# Fitting a minibinder to a Roadblock/LAMTOR2 domain

How can a small protein satisfy the backbone hydrogen bonds of an exposed strand while covering the oily and charged side chains of neighbouring helices? That is the problem posed by this site on a bacterial Roadblock/LAMTOR2 domain-containing protein.

Target sequence: MVLNEILVKLVEEGPLKKVILVDYDGFLIEKVGVEDKEDDLVAAIVRDLLEKIKKITRSSSNSLPIQGIFETTSGLVAFSFFPNNLALFGVSKDGVKIRDVWNSLSKMYKTIAEAL

Starting 71-residue binder: MEIEFNDEGIEPYLTKEGDNYFIYLVNDEDKKPVLLLVVKDKDVAEKLYKAFASLDGRDAALLLLFGFEED

Predicted structure:
């Protein structure tokens, strides 16, 4: 399955209304869903988050995968770090619970990783 | 968007399910999770948990505040 098709399914059939794939330098690779000016900011945040996790754990970026979900005023924001210095960010639809987002990411992790 | 949490009332929890280690940060009052981290490496999970537990909400704030009051 082609990467774009996988990401479209995450948005259309899953708990996320937007997904953004970036590299660890923050460069935007792919996005699906409603685009806005914050997309570049989200990409930069991924790099910051990775560095903070590495500092706390004293681990290299190659000790991934690390996944996370946090609450914001815009909904749940999910992230997943992948091999080859890639990371995915997603923003949840309204009324979605944290475990629904986790289940979706967990189910799709291997499929996404294989398409990279 | 803005991250919402109360760093004075945030408590960490560490659980394991299968191959995954779950680190939750929950609001102390209602026990609702505001952050979930999932890793497969036990050492990474224990370090994250200890960091969150040792400084109450401070290290959690560092992980949640992408360029906020880090200074």

All structures and outcomes here are computed predictions about the interface, not measurements. Each step changes the template, meaning the best design so far, and is compared with it. Residues belong to the binder unless identified as the target's.

## Ala51Ile + Glu69Asp

Does Ala51Ile + Glu69Asp damage the interface? No, binding likely holds, and the template stays unchanged. In the first helix, Ala51 only grazes target Ile56, while isoleucine rests against it without evident benefit. Position 69, in the second helix, makes no lasting contact with either acidic side chain.

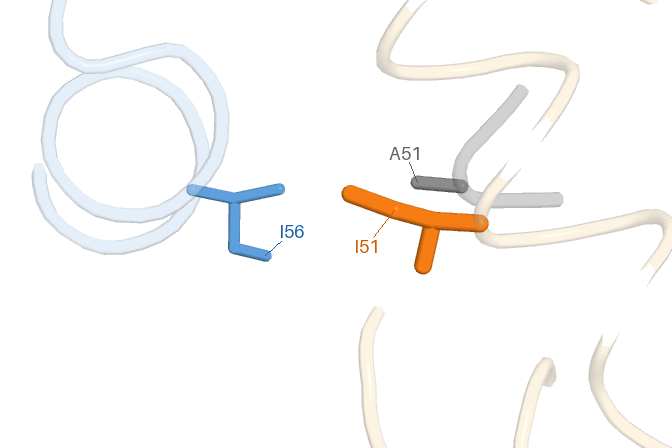
Ala51Ile beside target Ile56, with the old side chain gray, the new one orange and target residues blue. Dashes in these pictures mark polar contacts in a single prediction; the discussion ignores those that don't recur across predictions.

## Val34Ile + Leu35Met

After Val34Ile + Leu35Met, does the binder attach better? No, it is predicted to attach about as before, so neither change is kept. In the third strand, position 34 retains its backbone hydrogen bond to target Glu71, and position 35 still touches target Phe70. These similar hydrophobic side chains seem to do the same jobs.

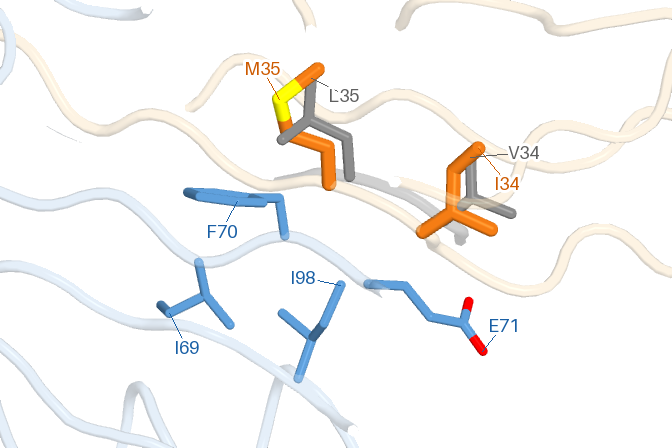
Val34Ile + Leu35Met near target Ile69, Phe70, Glu71 and Ile98.

## Glu4Lys + Pro33Ile + Ala61Phe

Does Glu4Lys + Pro33Ile + Ala61Phe compromise binding? No, it is a predicted improvement and becomes the template. Ala61 has no steady contact, whereas Phe61 reaches from the second helix to target Leu49, Lys52, Ile53 and Ile56. Strand position 33 still meets target Ile98, loop position 4 leaves target Thr73, and the pose shifts. Covering a largely hydrophobic helix face with the ring plausibly helps, though its contribution is not isolated.

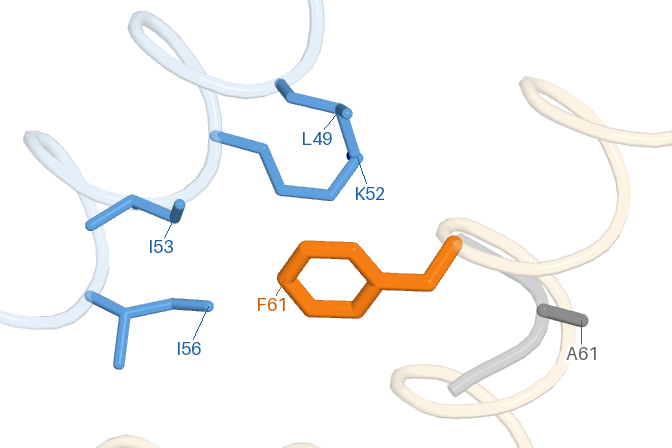
Ala61Phe with target Leu49, Lys52, Ile53 and Ile56.

## Leu14Tyr + Val39Leu

Can you tell whether Leu14Tyr + Val39Leu damages the interface? Yes, binding likely suffers, and the pair is dropped. Position 14, in the first strand, has no steady contact either way. Position 39, in the third, stays against target Ile66, while Ala51 loses target Ile56. The contacts offer no clear explanation.

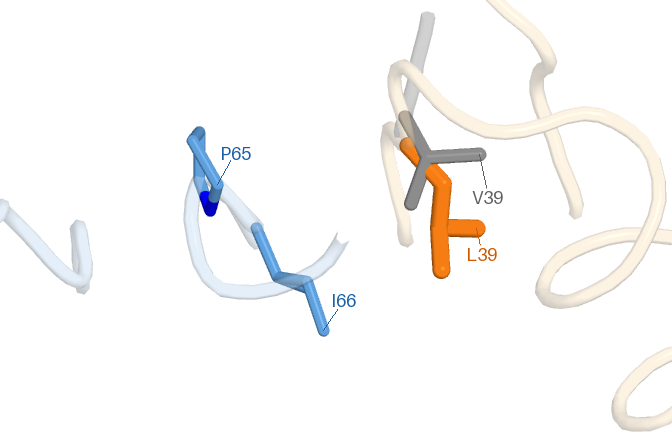
Val39Leu beside target Pro65 and Ile66.

## Val44Leu + Phe68Leu

Does the binder attach better with Val44Leu + Phe68Leu? No, it is expected to attach less well, so the template stands. Phe68, in the second helix, lies against target Leu41, Val42, Ile45 and Thr72, a patch that leucine appears too small to cover. In the first helix, position 44 trades target Ser63 for Ile66, and Leu48 loses target Ile56. Either change could contribute.

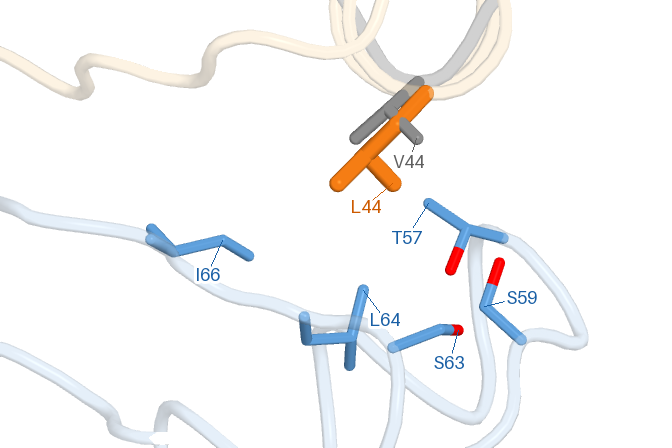
Val44Leu among target Thr57, Ser59, Ser63, Leu64 and Ile66.

## Leu37Lys + Leu65Phe + Phe68Arg

Does Leu37Lys + Leu65Phe + Phe68Arg compromise binding? Yes, the predicted loss is large, and the variant is discarded. In the template, strand residue Leu37 touches target Ile53 and Phe79, second-helix Leu65 meets target Phe70, and Phe68 covers its hydrophobic patch. The variant cannot be placed reliably, so its contacts are unknown. Bringing charges onto oily surfaces is a plausible cause.

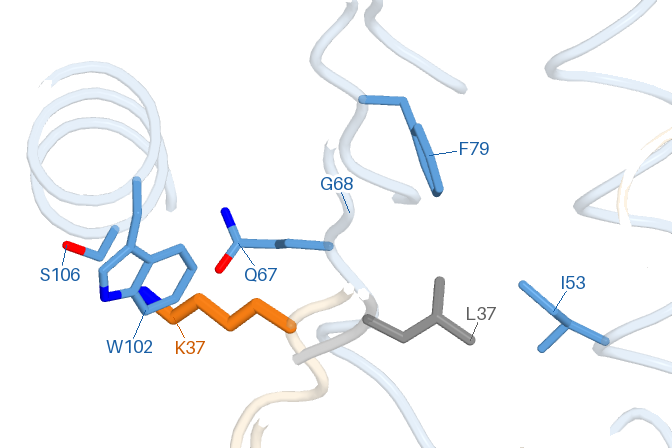
Leu37Lys laid onto the earlier design's pose, near target Ile53, Phe79 and Trp102.

## Val44Leu + Phe61Leu + Asp71Asn

Is the interface harmed by Val44Leu + Phe61Leu + Asp71Asn? Yes, binding likely suffers, and nothing carries forward. Of the target residues that Phe61 covers, leucine retains only Ile56. Leu44 again touches target Ile66 as Leu48 loses target Ile56, and terminal position 71 remains unengaged. Thinner coverage of the target helix may explain the result.

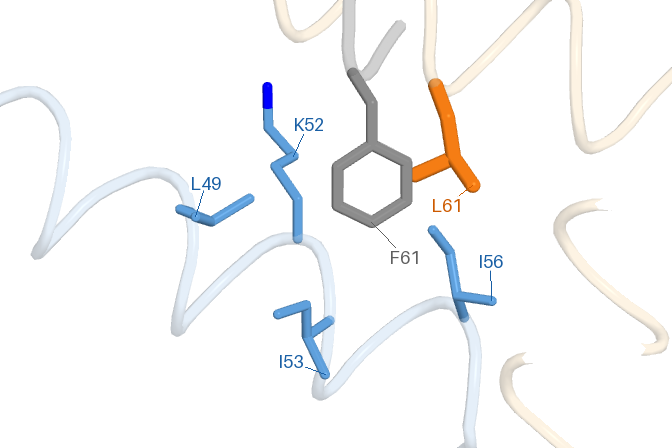
Phe61Leu with target Leu49, Lys52, Ile53 and Ile56.

## Asp30Thr + Val44Leu

Would you say the binder attaches better after Asp30Thr + Val44Leu? No, modelled attachment is weaker, and the template is retained. Loop position 30 has no steady contact before or after, which casts suspicion on Leu44. It again exchanges target Ser63 for Ile66, while Leu48 and Phe61 both lose target Ile56. The longer side chain may nudge the binder's helices away.

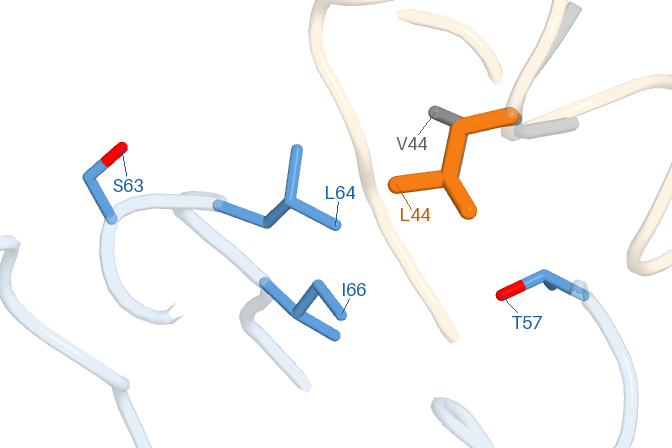
Val44Leu near target Thr57, Ser63, Leu64 and Ile66.

## Val34Lys + Val38Asp

Does Val34Lys + Val38Asp compromise binding relative to the template? Yes, severely in the prediction, so both are rejected. Val34 only brushes the target strand, whereas Lys34 forms a salt bridge and a backbone hydrogen bond with target Glu71. Asp38 adds backbone bonding to target Ile66 but sets a charge against target Trp102, where valine sat. The cost of stripping water from that charge, along with lost packing at Val39, Lys40 and Leu48, may outweigh the new bonds.

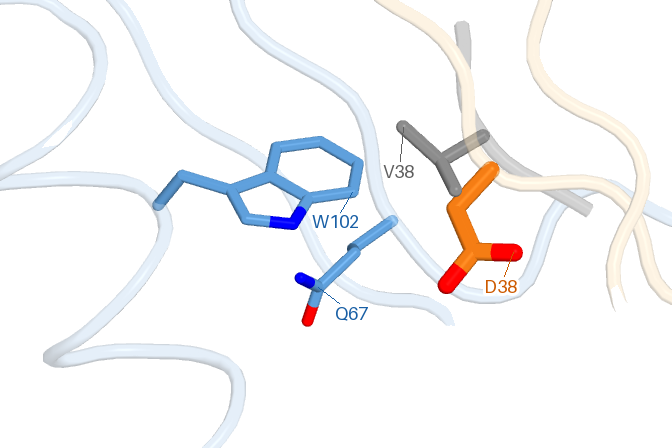
Val38Asp beside target Gln67 and Trp102.

## Leu35Phe + Val39Leu + Asp71Asn

Does Leu35Phe + Val39Leu + Asp71Asn damage the interface? Yes, binding likely suffers, leaving the template unchanged. Phe35 keeps target Phe70 and adds Phe79, Leu39 keeps target Ile66, and position 71 stays free. However, Phe61 loses target Leu49, Lys52 and Ile56. Val39Leu also features in an earlier setback, so extra bulk there may be responsible.

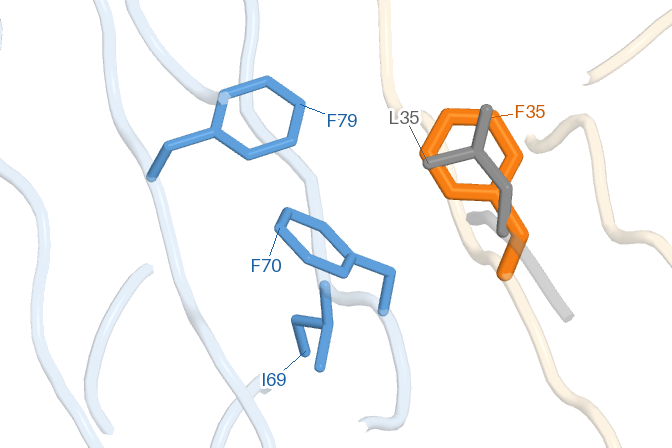
Leu35Phe with target Ile69, Phe70 and Phe79.

## Leu36Met + Lys47Trp

After Leu36Met + Lys47Trp, does the binder attach better? No, it is predicted to attach far less well, and neither is kept. Strand residue Met36 retains the backbone bond to target Ile69 and adds target Ile98 and Trp102. In the first helix, Lys47 sits near the like charge of target Arg58, while tryptophan meets target Ile56 and Thr57. Leu48 loses target Ile53 and Ile56, suggesting that the ring displaces existing packing.

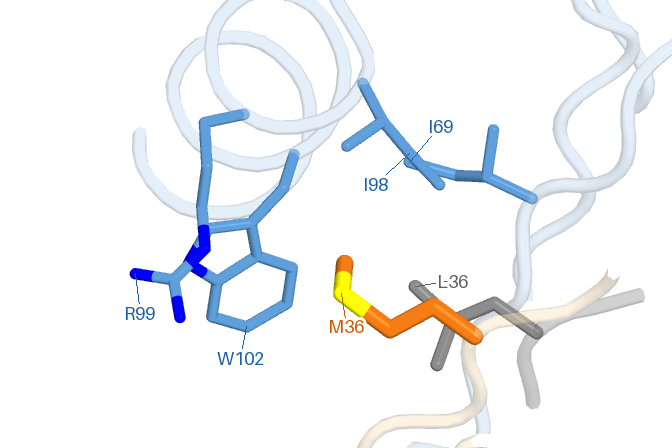
Leu36Met among target Ile69, Ile98, Arg99 and Trp102.

## Lys47Tyr + Ala60Lys

Is binding compromised by Lys47Tyr + Ala60Lys? Yes, computed binding falls sharply, and the template stands. Tyr47 touches target Ile56, but the pose shifts and Leu48 loses target Ile53 and Thr57. In the second helix, Ala60 rests against target Lys52, whereas Lys60 finds no steady partner, possibly because the like charges repel.

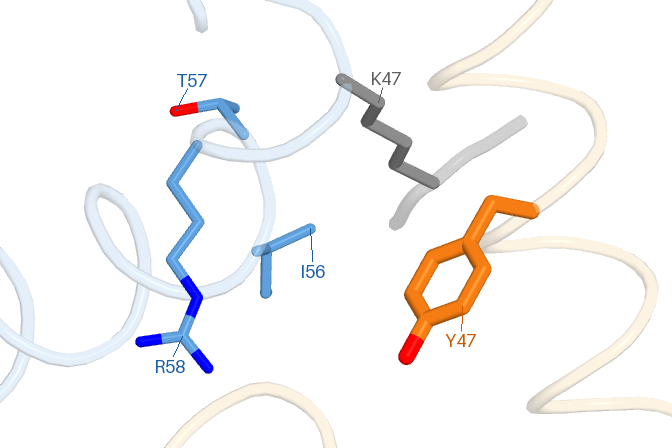
Lys47Tyr near target Ile56, Thr57 and Arg58.

## Lys40Gln + Val44Tyr + Asp71Ser

Can you tell whether Lys40Gln + Val44Tyr + Asp71Ser damages the interface? Yes, binding likely suffers greatly, so all are dropped. Tyr44 adds target Leu64 and Pro65 and a hydrogen bond to the backbone of target Ser63. Loop position 40 moves from target Pro65 to Ile66, and position 71 remains free. The pose shifts, with Leu48 losing target Ile56 and Phe61 losing target Lys52, again suggesting limited room at position 44.

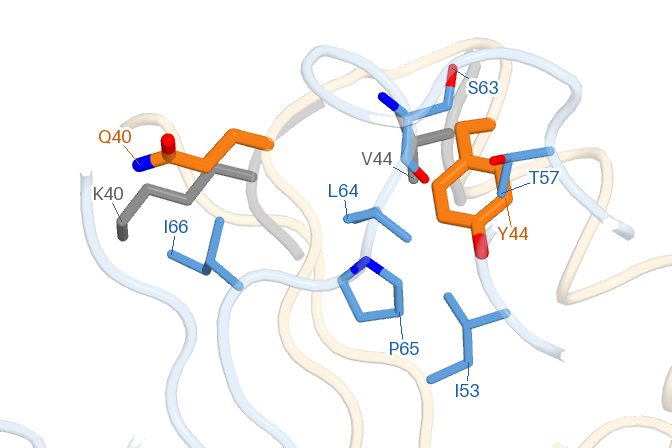
Val44Tyr + Lys40Gln near target Thr57, Ser63, Leu64, Pro65 and Ile66.

## Val39Trp + Leu48Gln

Does Val39Trp + Leu48Gln make the binder attach better? No, predicted attachment is much weaker, and the pair is set aside. Position 39 leaves target Ile66 for target Ser63, Leu64 and Pro65 as the binder moves. Leu48 nestles against target Ile53, Ile56 and Thr57, but glutamine merely skims target Ser63. A polar amide probably suits that largely hydrophobic helix face poorly.

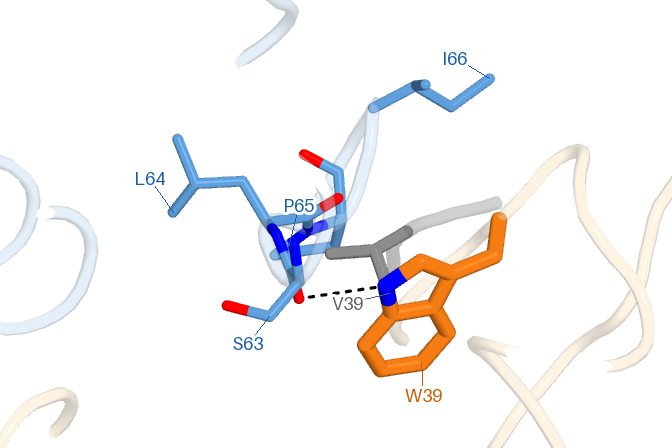
Val39Trp with target Ser63, Leu64, Pro65 and Ile66.

## Phe22Met + Lys47Trp + Leu48Met

Does Phe22Met + Lys47Trp + Leu48Met compromise binding? Yes, it is expected to, so the template remains. Position 22, in the second strand, still touches target Trp102. Trp47 reaches target Ile56, but in the shifted pose Met48 keeps none of leucine's contacts, and Phe61 loses target Leu49 and Lys52. A ring at 47 again seems to compete with nearby packing.

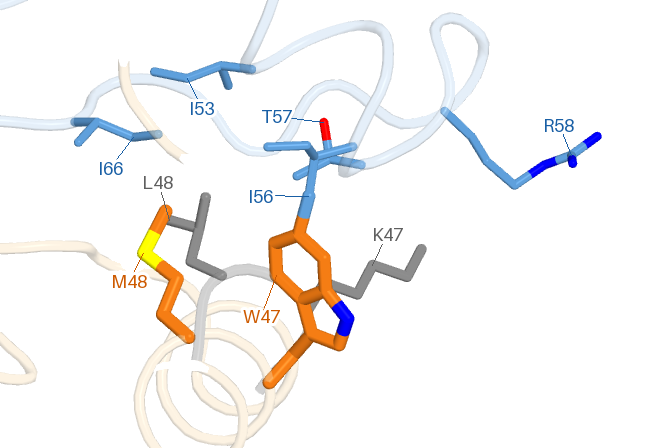
Lys47Trp + Leu48Met near target Ile53, Ile56, Thr57, Arg58 and Ile66.

## Ile33Glu + Lys40Pro + Phe68Leu

Is the interface damaged by Ile33Glu + Lys40Pro + Phe68Leu? Yes, binding likely suffers, and none is kept. Glu33 only grazes target Ile98, which isoleucine covers, while Pro40 preserves contact with target Pro65. Leu68 again leaves its patch, and Phe61 loses much of its packing. Reduced hydrophobic contact is a reasonable explanation.

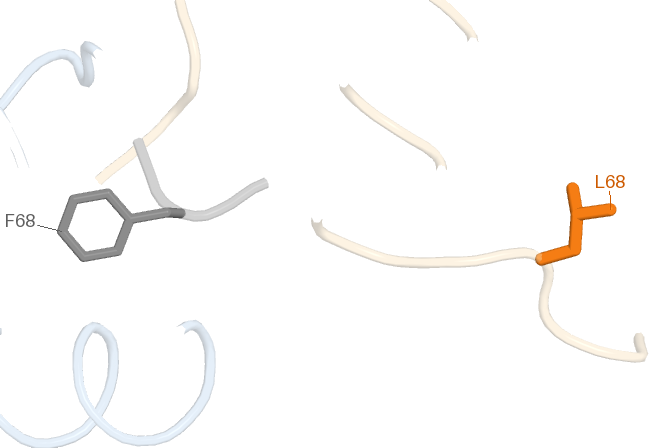
Phe68Leu, with the old binder laid onto the new pose and no target residue near enough to draw.

## Val39Asp + Lys40Leu + Val44Leu

With Val39Asp + Lys40Leu + Val44Leu, does the binder attach better? No, it is predicted to attach far less well, and the variant is discarded. In the template, Val39 meets target Ile66, Lys40 meets target Pro65, and Val44 meets target Thr57 and Ser63. No trustworthy arrangement emerges for the variant. A charge facing target Ile66 may compound crowding at position 44.

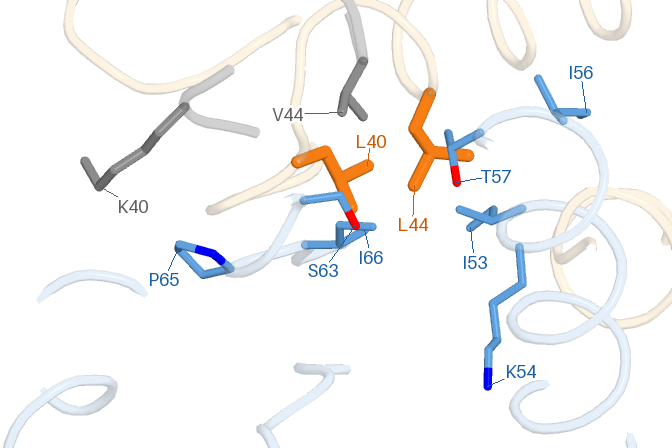
Val44Leu + Lys40Leu laid onto the earlier design's pose, near target Thr57, Ser63, Pro65 and Ile66.

## Lys47Phe + Leu64Phe

Does Lys47Phe + Leu64Phe compromise binding? Yes, the modelled loss is large, so the template stays. Leu64, in the second helix, lies against target Asp48, Leu49 and Lys52. After the changes, the pose shifts, both new rings settle on target Ile56, and Leu48 loses target Ile53, Ile56 and Thr57. The rings may be crowding an already covered surface.

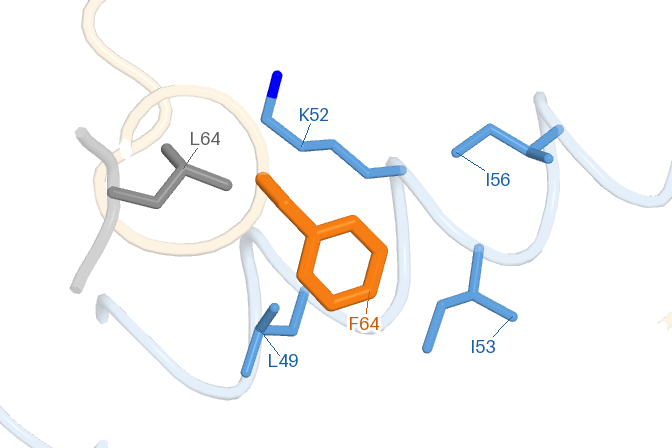
Leu64Phe, with the old binder laid onto the new pose, near target Leu49, Lys52, Ile53 and Ile56.

## Leu35Phe + Leu64Ile

Does Leu35Phe + Leu64Ile damage the interface? No, it likely benefits binding, and both changes enter the template. Where Leu35 touches only target Phe70, phenylalanine also reaches target Leu49 and Phe79. Ile64 keeps target Asp48 and Leu49 but releases Lys52. The ring plausibly fills hydrophobic space between the target's helix and sheet. Since Leu35Phe also appears in a losing combination, its partners seem to matter, and neither change earns sole credit.

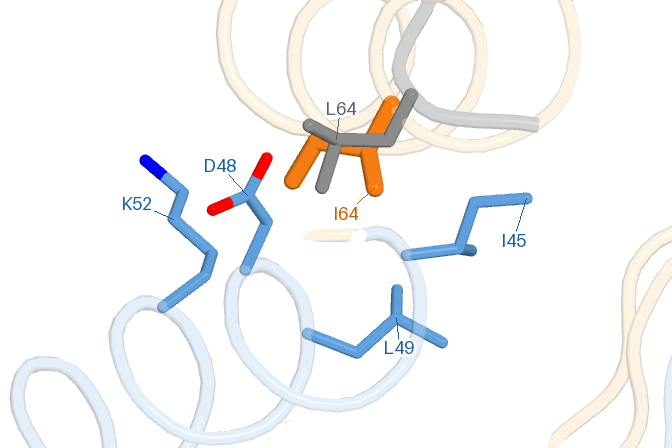
Leu64Ile beside target Ile45, Asp48, Leu49 and Lys52.

## The resulting design

The best design carries Glu4Lys + Pro33Ile + Leu35Phe + Ala61Phe + Leu64Ile. Its interface is confidently modelled, and its predicted binding is far better than that of the starting binder.

Final sequence: MEIKFNDEGIEPYLTKEGDNYFIYLVNDEDKKIVFLLVVKDKDVAEKLYKAFASLDGRDAFLLILFGFEED

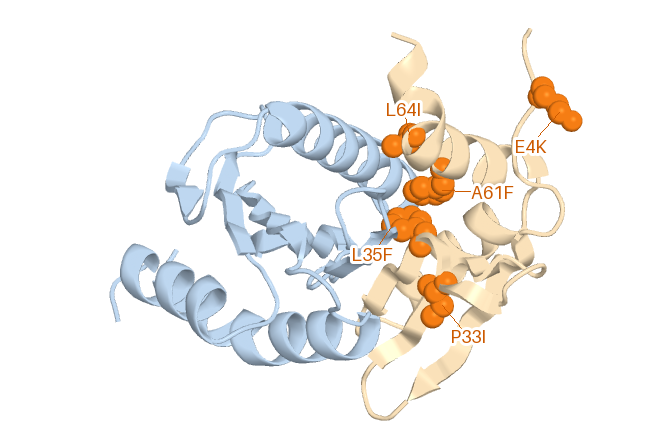
The whole final complex, with the target pale blue, the binder pale orange and side chains that differ from the start as orange spheres.

## What does this target want from a binder?

The predictions favor a paired strand flanked by hydrophobic side chains. Leu36 and Val38 bond backbone to backbone with target Ile69 and Gln67, respectively. Ile33 and Leu36 cover target Ile98, Phe22 and Val38 meet target Trp102, and Phe35 and Leu37 meet target Phe79.

Along the target's helical face, they favor leucine at 48, aromatic rings at 61 and 68, and aliphatic side chains at 64 and 65, with Ile64 accompanying Phe35. Compact valines appear to suit 39 and 44. Lysine appears to suit 47, where it hydrogen bonds to target Ser59 and Ser60 in the final model.

Although every step combines changes, the predictions argue against charges at 37 to 39, extra bulk at 39 or 44, rings at 47, and shrinking Phe61 or Phe68. New contacts seem a poor trade whenever they pull Leu48 or Phe61 away from the target helix.